# A minibinder against a PemK/MazF-like toxin

The starting design was a helical minibinder of 78 residues that laid its first helix across the strands and a helix of its target, a PemK-like, MazF-like toxin of a type II toxin-antitoxin system. All structures and binding effects described here were predicted, not measured.

Target sequence: MRQGDLFQYRYLWAYQAKRGEEAGRKSRPCCLVIKVRDQLALFPCTTQEPEGRGRIYLEIPDLERKRANLDTRSFIVLDEFNIVRDGQLYDFESLRPQGQFSEQFLRKIARVLKDARAEKRQIQNTHRT

Starting binder sequence: NNKLESAAITYMIIVRYAESEQEQIDALAGLFEEVKELMPGATDESKKEFVSEYSDEGLSIVKTSEELAERIRAIAAQ

Modelled complex:
């Protein structure tokens, strides 16, 4: 697994976790943006533009979408992520990445997160067990 | 603490993809400032330990110079 890789992963949305759900309902493309110690940070992609005040996301540029093997106009959501321990990979459909974002796009993601921290915007995580 | 962990991971992302040493320093200093806000019940020593741990993690991610490492540790010790 490399940083920037996309996996088909059973992502658990924060609102689902708050309702007591313990597993994602379907697989979706998720980007491994960083590994910190034994923790993988997975950010979800979606084909529906996020709605609601305070949502943080980027539209994935066409070249990056093709690098990521995303068939349709897509967005990466940046105000939430799942944390997965590297010994607990149950929710991956495959450990083979479907594609990979470029370093340049990952730097753009980091800049959006930097601006979000500076503006004190809400970013949350969900631990997966 | 969910907010603290989200902040720490986010700052590690900023450090990992930073384009300069100054940007790395600024990100880690930012984490230190947010720790003060997000750990109101913790002792100053616990806050400094948390910041030091993530500063060491950030330094390991990017293979920084010893001079930069000393600057970052000095900021974390404040």
């Amino acid at each position: 697994m490399r940083q920037g890789d996309l996996f088909q992963y059973r992502y658990l949305w924060a609102y689902q976790a708050k309702r007591g759900e313990e597993a994602g309902r379907k697989s979706r493309p998720c980007c491994l943006v960083i590994k910190v110690r034994d923790q993988l940070a997975l950010f979800p992609c979606t084909t529906q533009e996020p709605e609601g005040r305070g949502r943080i996301y980027l539209e994935i540029p066409d070249l990056e979408r093709k690098r990521a093997n995303l068939d349709t106009r897509s967005f990466i959501v940046l105000d939430e992520f799942n944390i997965v321990r590297d010994g607990q990979l149950y929710d991956f459909e495959s450990l083979r990445p479907q594609g990979q974002f470029s370093e340049q796009f990952l730097r753009k993601i980091a800049r959006v997160l930097k601006d979000a921290r500076a503006e004190k915007r809400q970013i949350q995580n969900t631990h997966r067990t | 603490n969910n907010k603290l962990e989200s902040a720490a991971i986010t700052y590690m992302i900023i450090v990992r993809y930073a384009e300069s040493e100054q940007e790395q320093i600024d990100a880690l200093a930012g984490l230190f400032e947010e720790v003060k806000e997000l750990m109101p019940g913790a002792t100053d020593e616990s806050k400094k330990e948390f910041v030091s741990e993530y500063s060491d993690e950030g330094l390991s991610i990017v293979k920084t110079s010893e001079e930069l490492a000393e600057r970052i540790r000095a900021i974390a010790a404040q």

At one end, binder Asn2, Glu5 and Ser6 hydrogen-bonded to the target segment from Ile123 to His127. Further along, binder Ile13 sat in a hydrophobic pocket of target Val33, Ile34, Phe43, Ala110 and Leu113, while binder Tyr17 lay against the target helix and hydrogen-bonded to the Val33 backbone. From helix 2, binder Glu23 and Glu34 formed salt bridges with target Lys114 and Arg117, respectively. Each candidate was made from the current lead, initially this design.

## The central pocket and its surroundings

The first candidate combined Ile13 to Leu, Glu19 to Lys and Glu34 to Asp, and its predicted affinity was much lower. Leu13 no longer reached target Phe43 or Leu113, and Lys19 left target Arg107, plausibly through charge repulsion. Asp34 kept its salt bridge, making the other two replacements likelier causes.

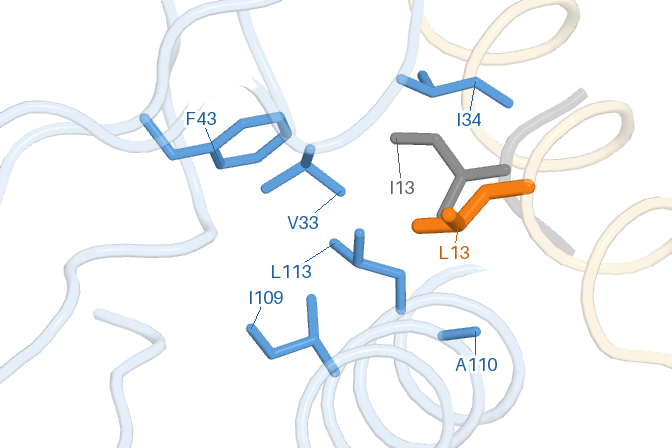
Ile13 to Leu, with the old side chain gray, the new one orange and target residues, including Phe43 and Leu113, blue. These views use one predicted model apiece and draw its polar contacts as dashes; the text goes by what most predictions agree on, which may be fewer bonds.

Ile13 to Leu recurred with Ala7 to Ile and Glu34 to Met in a candidate predicted to bind worse. This time leucine retained the pocket contacts. Ile7 rested against target Arg117, but Met34 could not pair with that charge, and binder Asn2 lost its hydrogen bonds to target Asn125. The polar losses may have outweighed the added packing.

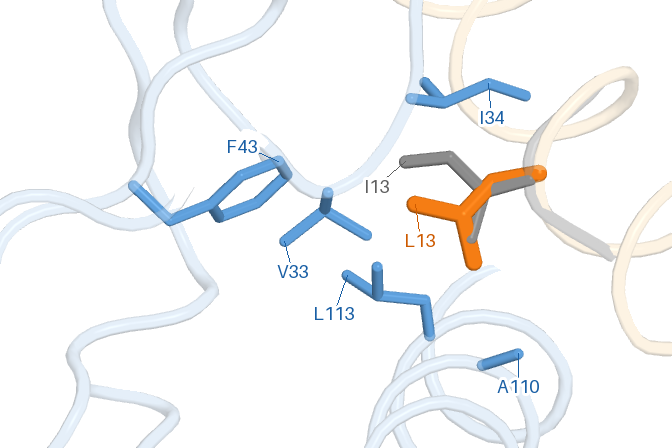
Ile13 to Leu among target Val33, Ile34, Phe43, Ala110 and Leu113.

Changing Glu5 to Pro, Ile13 to Val and Tyr17 to Pro had a strongly negative predicted effect. The binder could not be placed reliably on the target. Proline lacks the amide hydrogen that helical bonding requires, so two prolines probably disrupted the main binding helix.

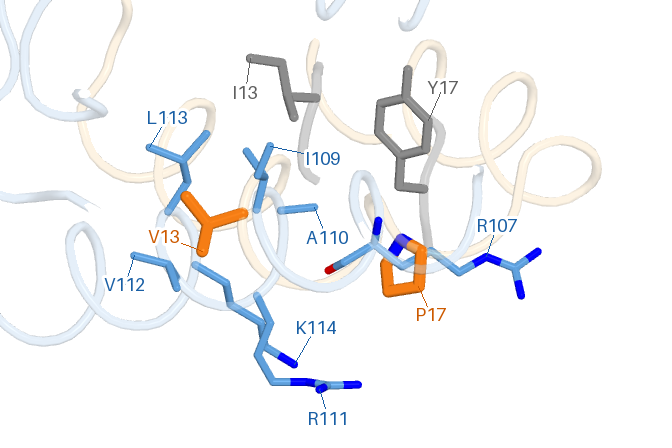
Ile13 to Val and Tyr17 to Pro, laid onto the earlier pose beside target Arg107, Ala110 and Leu113.

With Ala7 to Glu, Met12 to Asp and Ile61 to Asp, the design was expected to be a weaker binder. Glu7 gained contact with target Arg117 as binder Tyr11 lost it, and Asp12 still touched target Val36. Placing a charge against that valine may have been costly, as may exchanging a hydrophobic residue for aspartate in helix 4.

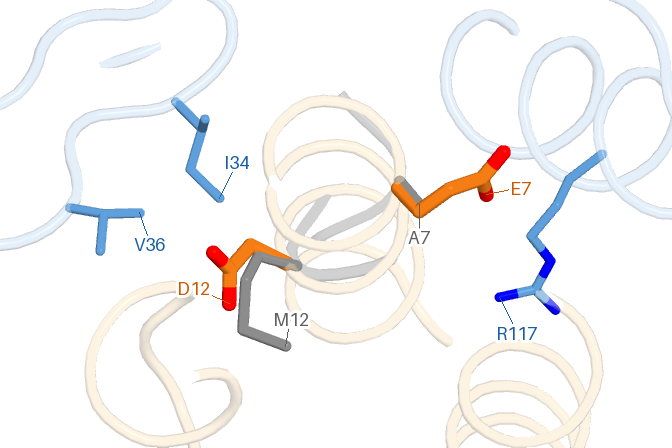
Met12 to Asp and Ala7 to Glu, with target Ile34, Val36 and Arg117.

## The charged rim

Glu23 to Lys left predicted affinity essentially unchanged and was not kept. The salt bridge to target Lys114 disappeared, suggesting that it had contributed little, as is common for ion pairs exposed to water.

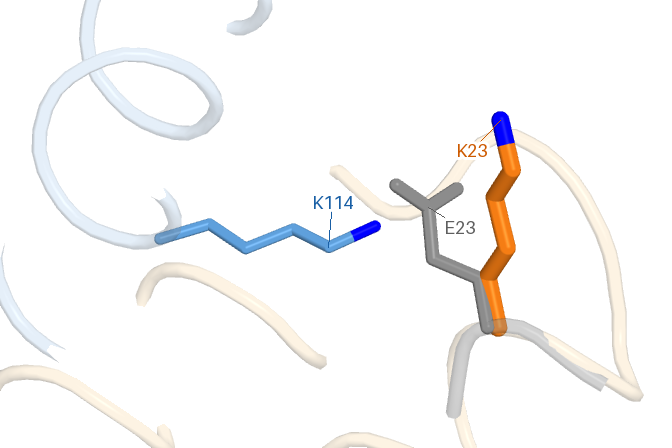
Glu23 to Lys beside target Lys114.

Glu53 to Gln, in helix 3, gave higher predicted affinity, and this candidate became the current lead. The glutamate had only grazed target Arg37, and the neutral glutamine made no lasting target contact, so the contacts did not explain the gain.

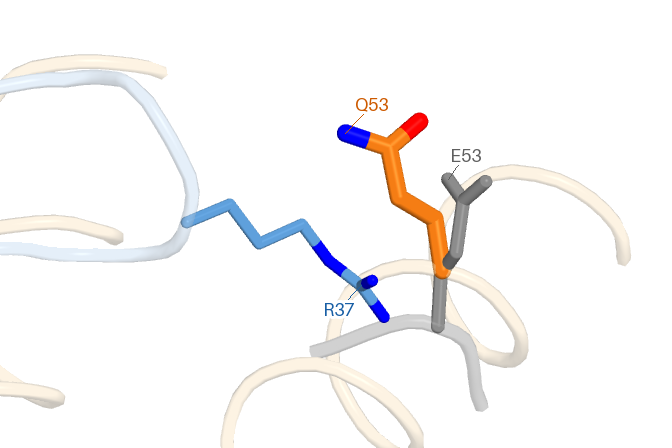
Glu53 to Gln near target Arg37.

## Helix 1 against the target helix

The predicted effect of Thr10 to Val was negative. Valine kept the packing against target Leu113 and Arg117 and added Ile123. Since the two side chains are similar in shape, the threonine hydroxyl may have suited the neighbouring arginine better than a methyl group did.

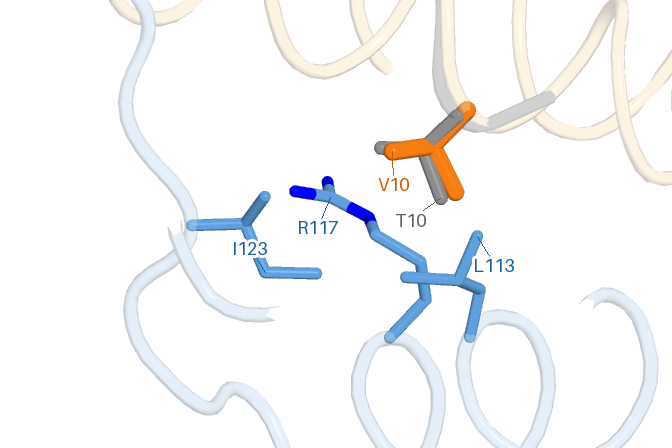
Thr10 to Val with target Leu113, Arg117 and Ile123.

A candidate carrying only Tyr17 to Ser was predicted to bind worse. Tyrosine had covered target Glu103, Leu106, Arg107 and Ala110 while bonding to the Val33 backbone, whereas serine touched only Arg107. Nearby salt bridges, from binder Arg16 to target Glu103 and binder Glu19 to target Arg111, also disappeared. A hydroxyl without the ring's reach and surface was apparently insufficient.

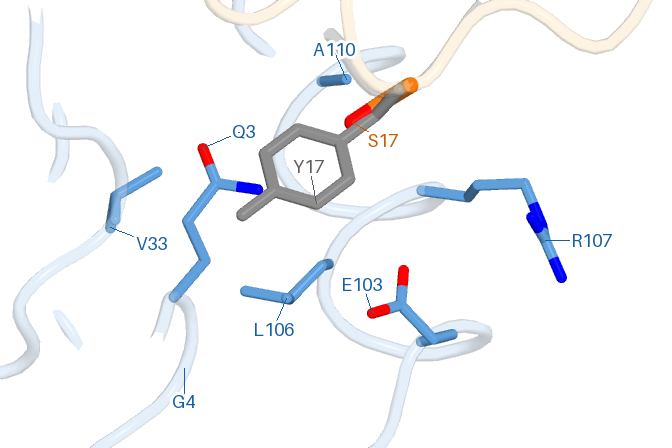
Tyr17 to Ser with target Val33, Glu103, Leu106, Arg107 and Ala110.

Predicted affinity was far lower after Ser6 to Tyr, Met12 to Ile and Tyr17 to Leu. Tyr6 replaced serine's hydrogen bonds to target Ile123 and Asn125 with packing, and Ile12 moved from target Val36 to Ile34. Leu17 stayed on the target helix but could not bond to Val33. Helix 1 thus lost polar anchors at both ends, which might account for the size of the drop.

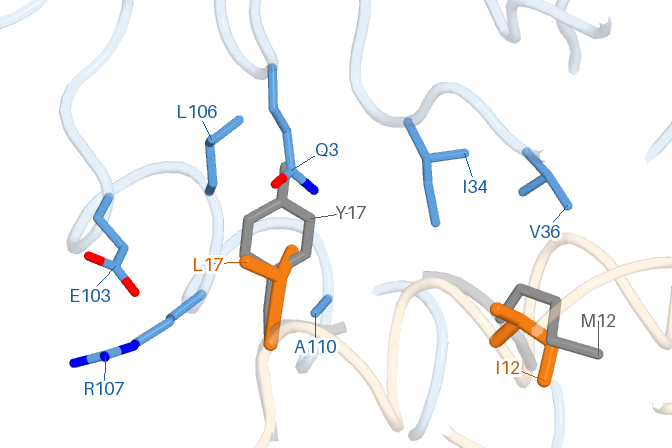
Tyr17 to Leu and Met12 to Ile, with target Ile34, Val36, Leu106 and Arg107.

Asn2 to Leu, Arg16 to Gln and Tyr17 to Ala together lowered predicted affinity. Leu2 held target Asn125 only through its own backbone, and Gln16 exchanged the salt bridge with target Glu103 for hydrogen bonds to Gln3 and the Val33 backbone. Like serine before it, Ala17 reached only target Arg107, so the missing ring probably contributed.

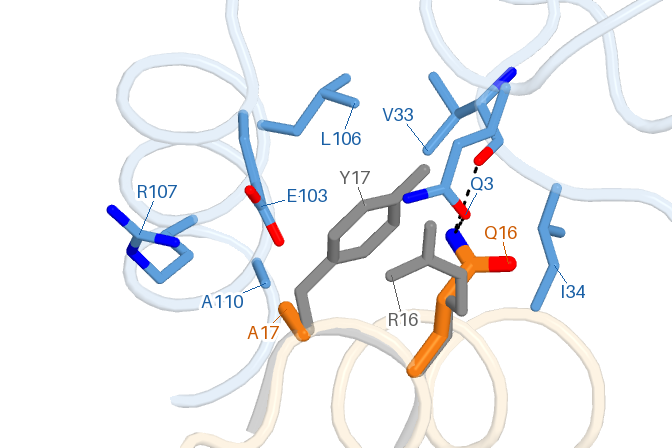
Tyr17 to Ala and Arg16 to Gln, with target Gln3, Val33, Glu103 and Arg107.

## The ends and flanks of helix 1

The candidate with Glu5 to Asp, Ile14 to Leu and Glu19 to Lys was expected to bind more weakly. The shorter Asp5 kept a hydrogen bond to target His127 but no longer lay against it, while Leu14 touched target Ala110 as well as Lys114. Lys19 forfeited the current lead's salt bridges to target Arg107 and Arg111, a patch presumably ill suited to another positive charge.

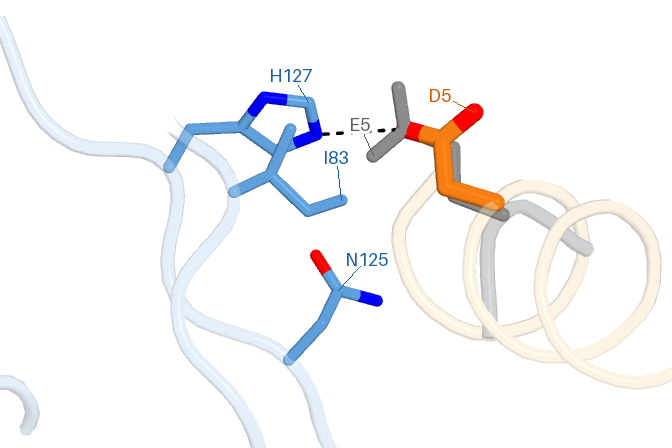
Glu5 to Asp with target Ile83, Asn125 and His127.

Combining Thr10 to Ile, Tyr17 to Met and Glu19 to Asp had a negative predicted effect. Ile10 added contact with target Ile123, as valine had. Met17 preserved much of tyrosine's packing without its hydrogen bond, and Asp19 paired with target Arg107 but not Arg111. Each replacement gave up a polar group or interaction, though their shares could not be separated.

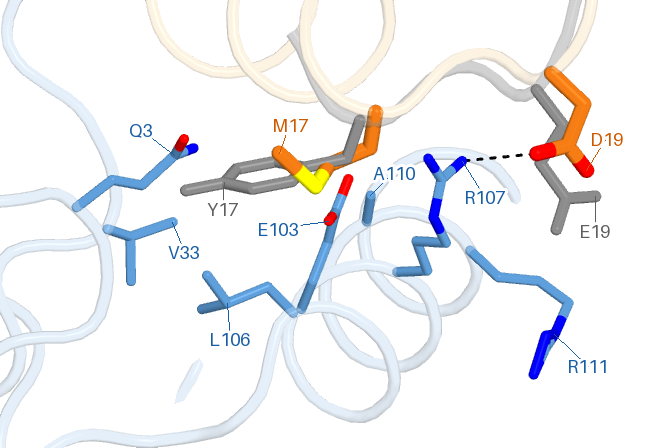
Tyr17 to Met and Glu19 to Asp, with target Val33, Leu106, Arg107 and Arg111.

Arg16 to Glu, Met39 to Tyr and Lys48 to Glu yielded a candidate predicted to bind better, and all three were carried forward. Glu16 stayed against target Ile34 and traded the Glu103 salt bridge for a hydrogen bond to target Gln3. Binder Thr10 now hydrogen-bonded to target Arg117. Positions 39 and 48 had no persistent target contact before or after. A more negative binder may have suited this arginine-rich site, but no replacement was tested alone.

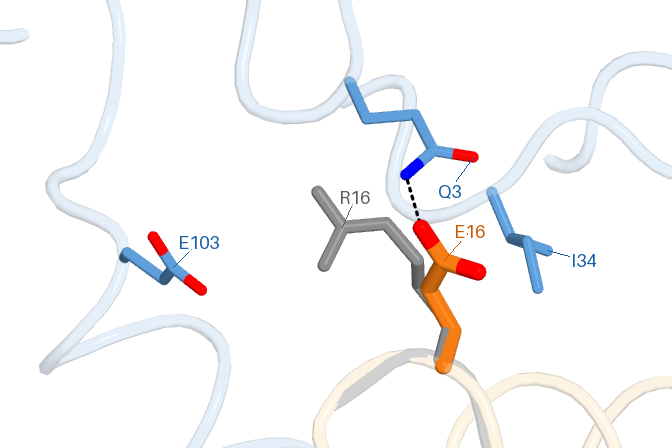
Arg16 to Glu with target Gln3, Ile34 and Glu103.

Glu5 to Pro, Glu16 to Phe and Ser55 to Glu lowered predicted affinity sharply. Pro5 lost hold of target Ile83 and His127, Phe16 touched target Gln3 without a hydrogen bond, and Glu55 found no stable partner. The binder shifted, and its Asn2 and Ser6 lost bonds to target Asn125, consistent with proline disturbing this end of the interface.

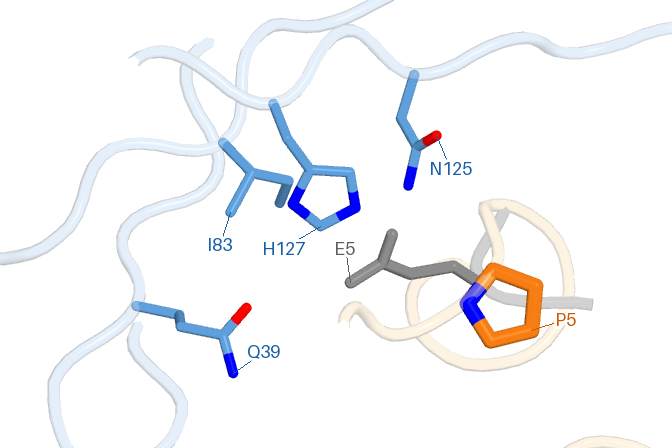
Glu5 to Pro with target Gln39, Ile83, Asn125 and His127.

On its own, Tyr17 to Trp produced a design predicted to bind much worse. The larger ring still covered the target helix, but the hydrogen bonds that tyrosine made in the current lead, to target Gln3 and the Val33 backbone, were gone. So was the salt bridge from binder Glu19 to target Arg107. Aromatic bulk, it seemed, could not substitute for a well-placed hydroxyl.

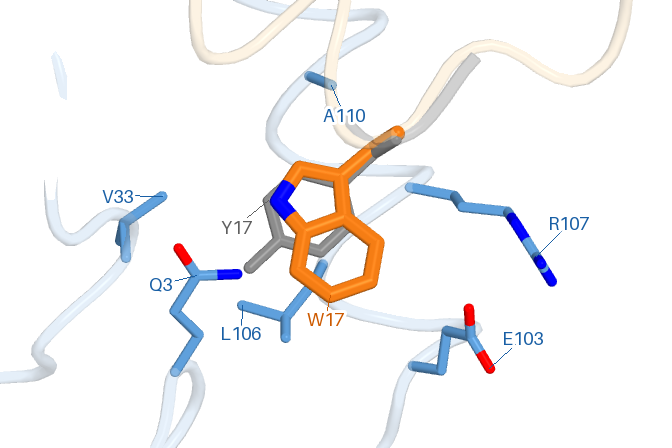
Tyr17 to Trp with target Gln3, Val33, Leu106, Arg107 and Ala110.

The combination of Ser6 to Thr, Met12 to Leu and Glu19 to Gly was expected to give a far weaker binder. Thr6 kept the bond to the side chain of target Asn125 but lost those to the target backbone, perhaps because its extra methyl group crowded the site. Leu12 settled against target Val36, while Gly19 gave up both packing and charge pairing with target Arg107.

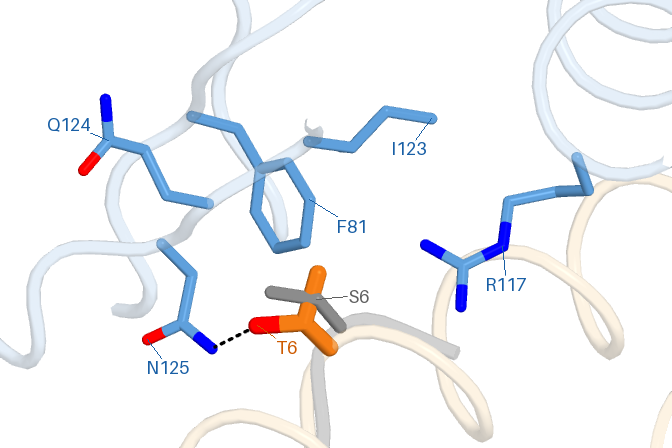
Ser6 to Thr with target Phe81, Ile123, Gln124 and Asn125.

## Helix 3 and the target surface at Val36 and Arg37

For Thr10 to Glu, Met12 to Trp and Tyr54 to Gln, the predicted effect was strongly negative. Glu10 formed a salt bridge with target Arg117 but also brought its charge against hydrophobic Phe81 and Ile123. Trp12 gained contact with target Val36 as Gln54 lost it. Binder Asn2 and Ser6 each lost a hydrogen bond, so the larger side chains may have unseated helix 1.

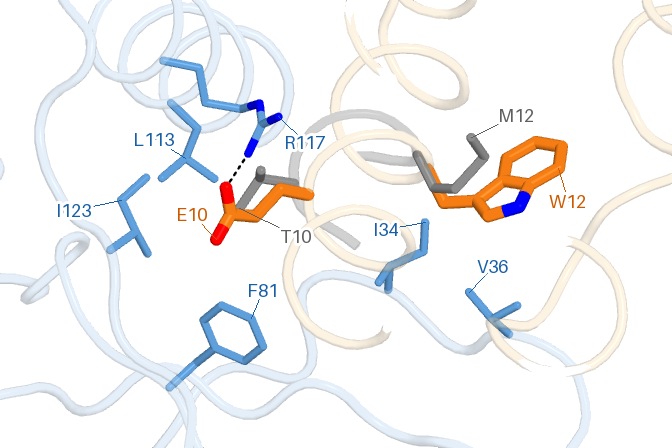
Thr10 to Glu and Met12 to Trp, with target Val36, Phe81, Arg117 and Ile123.

With Lys47 to Phe, Ser52 to Ala and Gly58 to Ala, predicted affinity was higher, and the candidate became the current lead. Ala52 kept serine's backbone hydrogen bond to target Arg37, and positions 47 and 58 still made no sustained target contact. Binder Thr10 returned to packing against target Leu113 and Arg117. These contacts offered no clear explanation, although alanine favors helices and may have steadied helices 3 and 4.

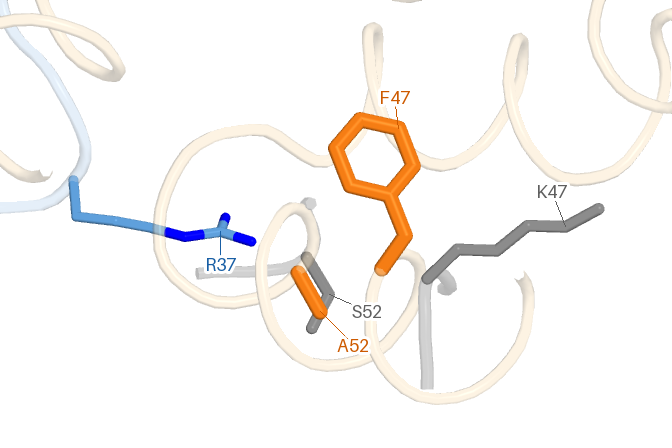
Ser52 to Ala and Lys47 to Phe, with target Arg37.

## The interface as a whole

That candidate was the best overall and was predicted to bind far better than the start. It carried Arg16 to Glu, Met39 to Tyr, Lys47 to Phe, Lys48 to Glu, Ser52 to Ala, Glu53 to Gln and Gly58 to Ala.

Final binder sequence: NNKLESAAITYMIIVEYAESEQEQIDALAGLFEEVKELYPGATDESFEEFVAQYSDEALSIVKTSEELAERIRAIAAQ

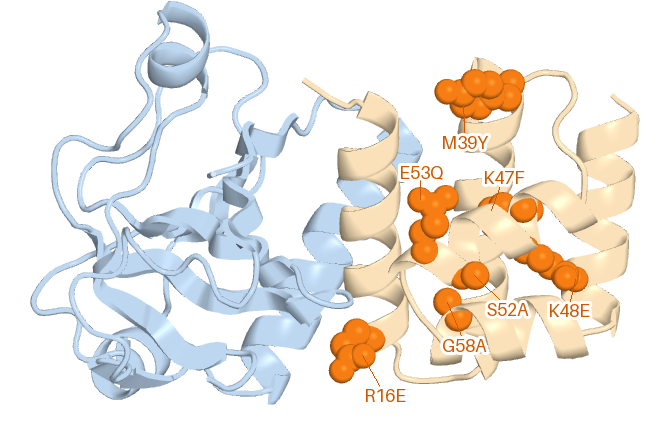
The final complex, with the target pale blue, the binder pale orange and side chains that differ from the start as orange spheres.

The predictions favored preserving the binding face of helix 1. The clearest evidence concerned binder Tyr17, which joined ring packing to hydrogen bonding, and Thr10, which outperformed its nonpolar counterpart. Combined replacements pointed less directly to isoleucine at 13 for the hydrophobic pocket, a small serine at 6 for the target backbone, and glutamates at 5 and 19 facing target His127 and Arg107.

Predicted gains came mostly from replacements outside that face, in sets that added negative charge or helix-favoring alanines, and from Gln53. The models argued against prolines in helix 1, lysine at 19, larger side chains at 6 or 10, and giving up the hydrogen bonds of Ser6 or Tyr17 for extra packing.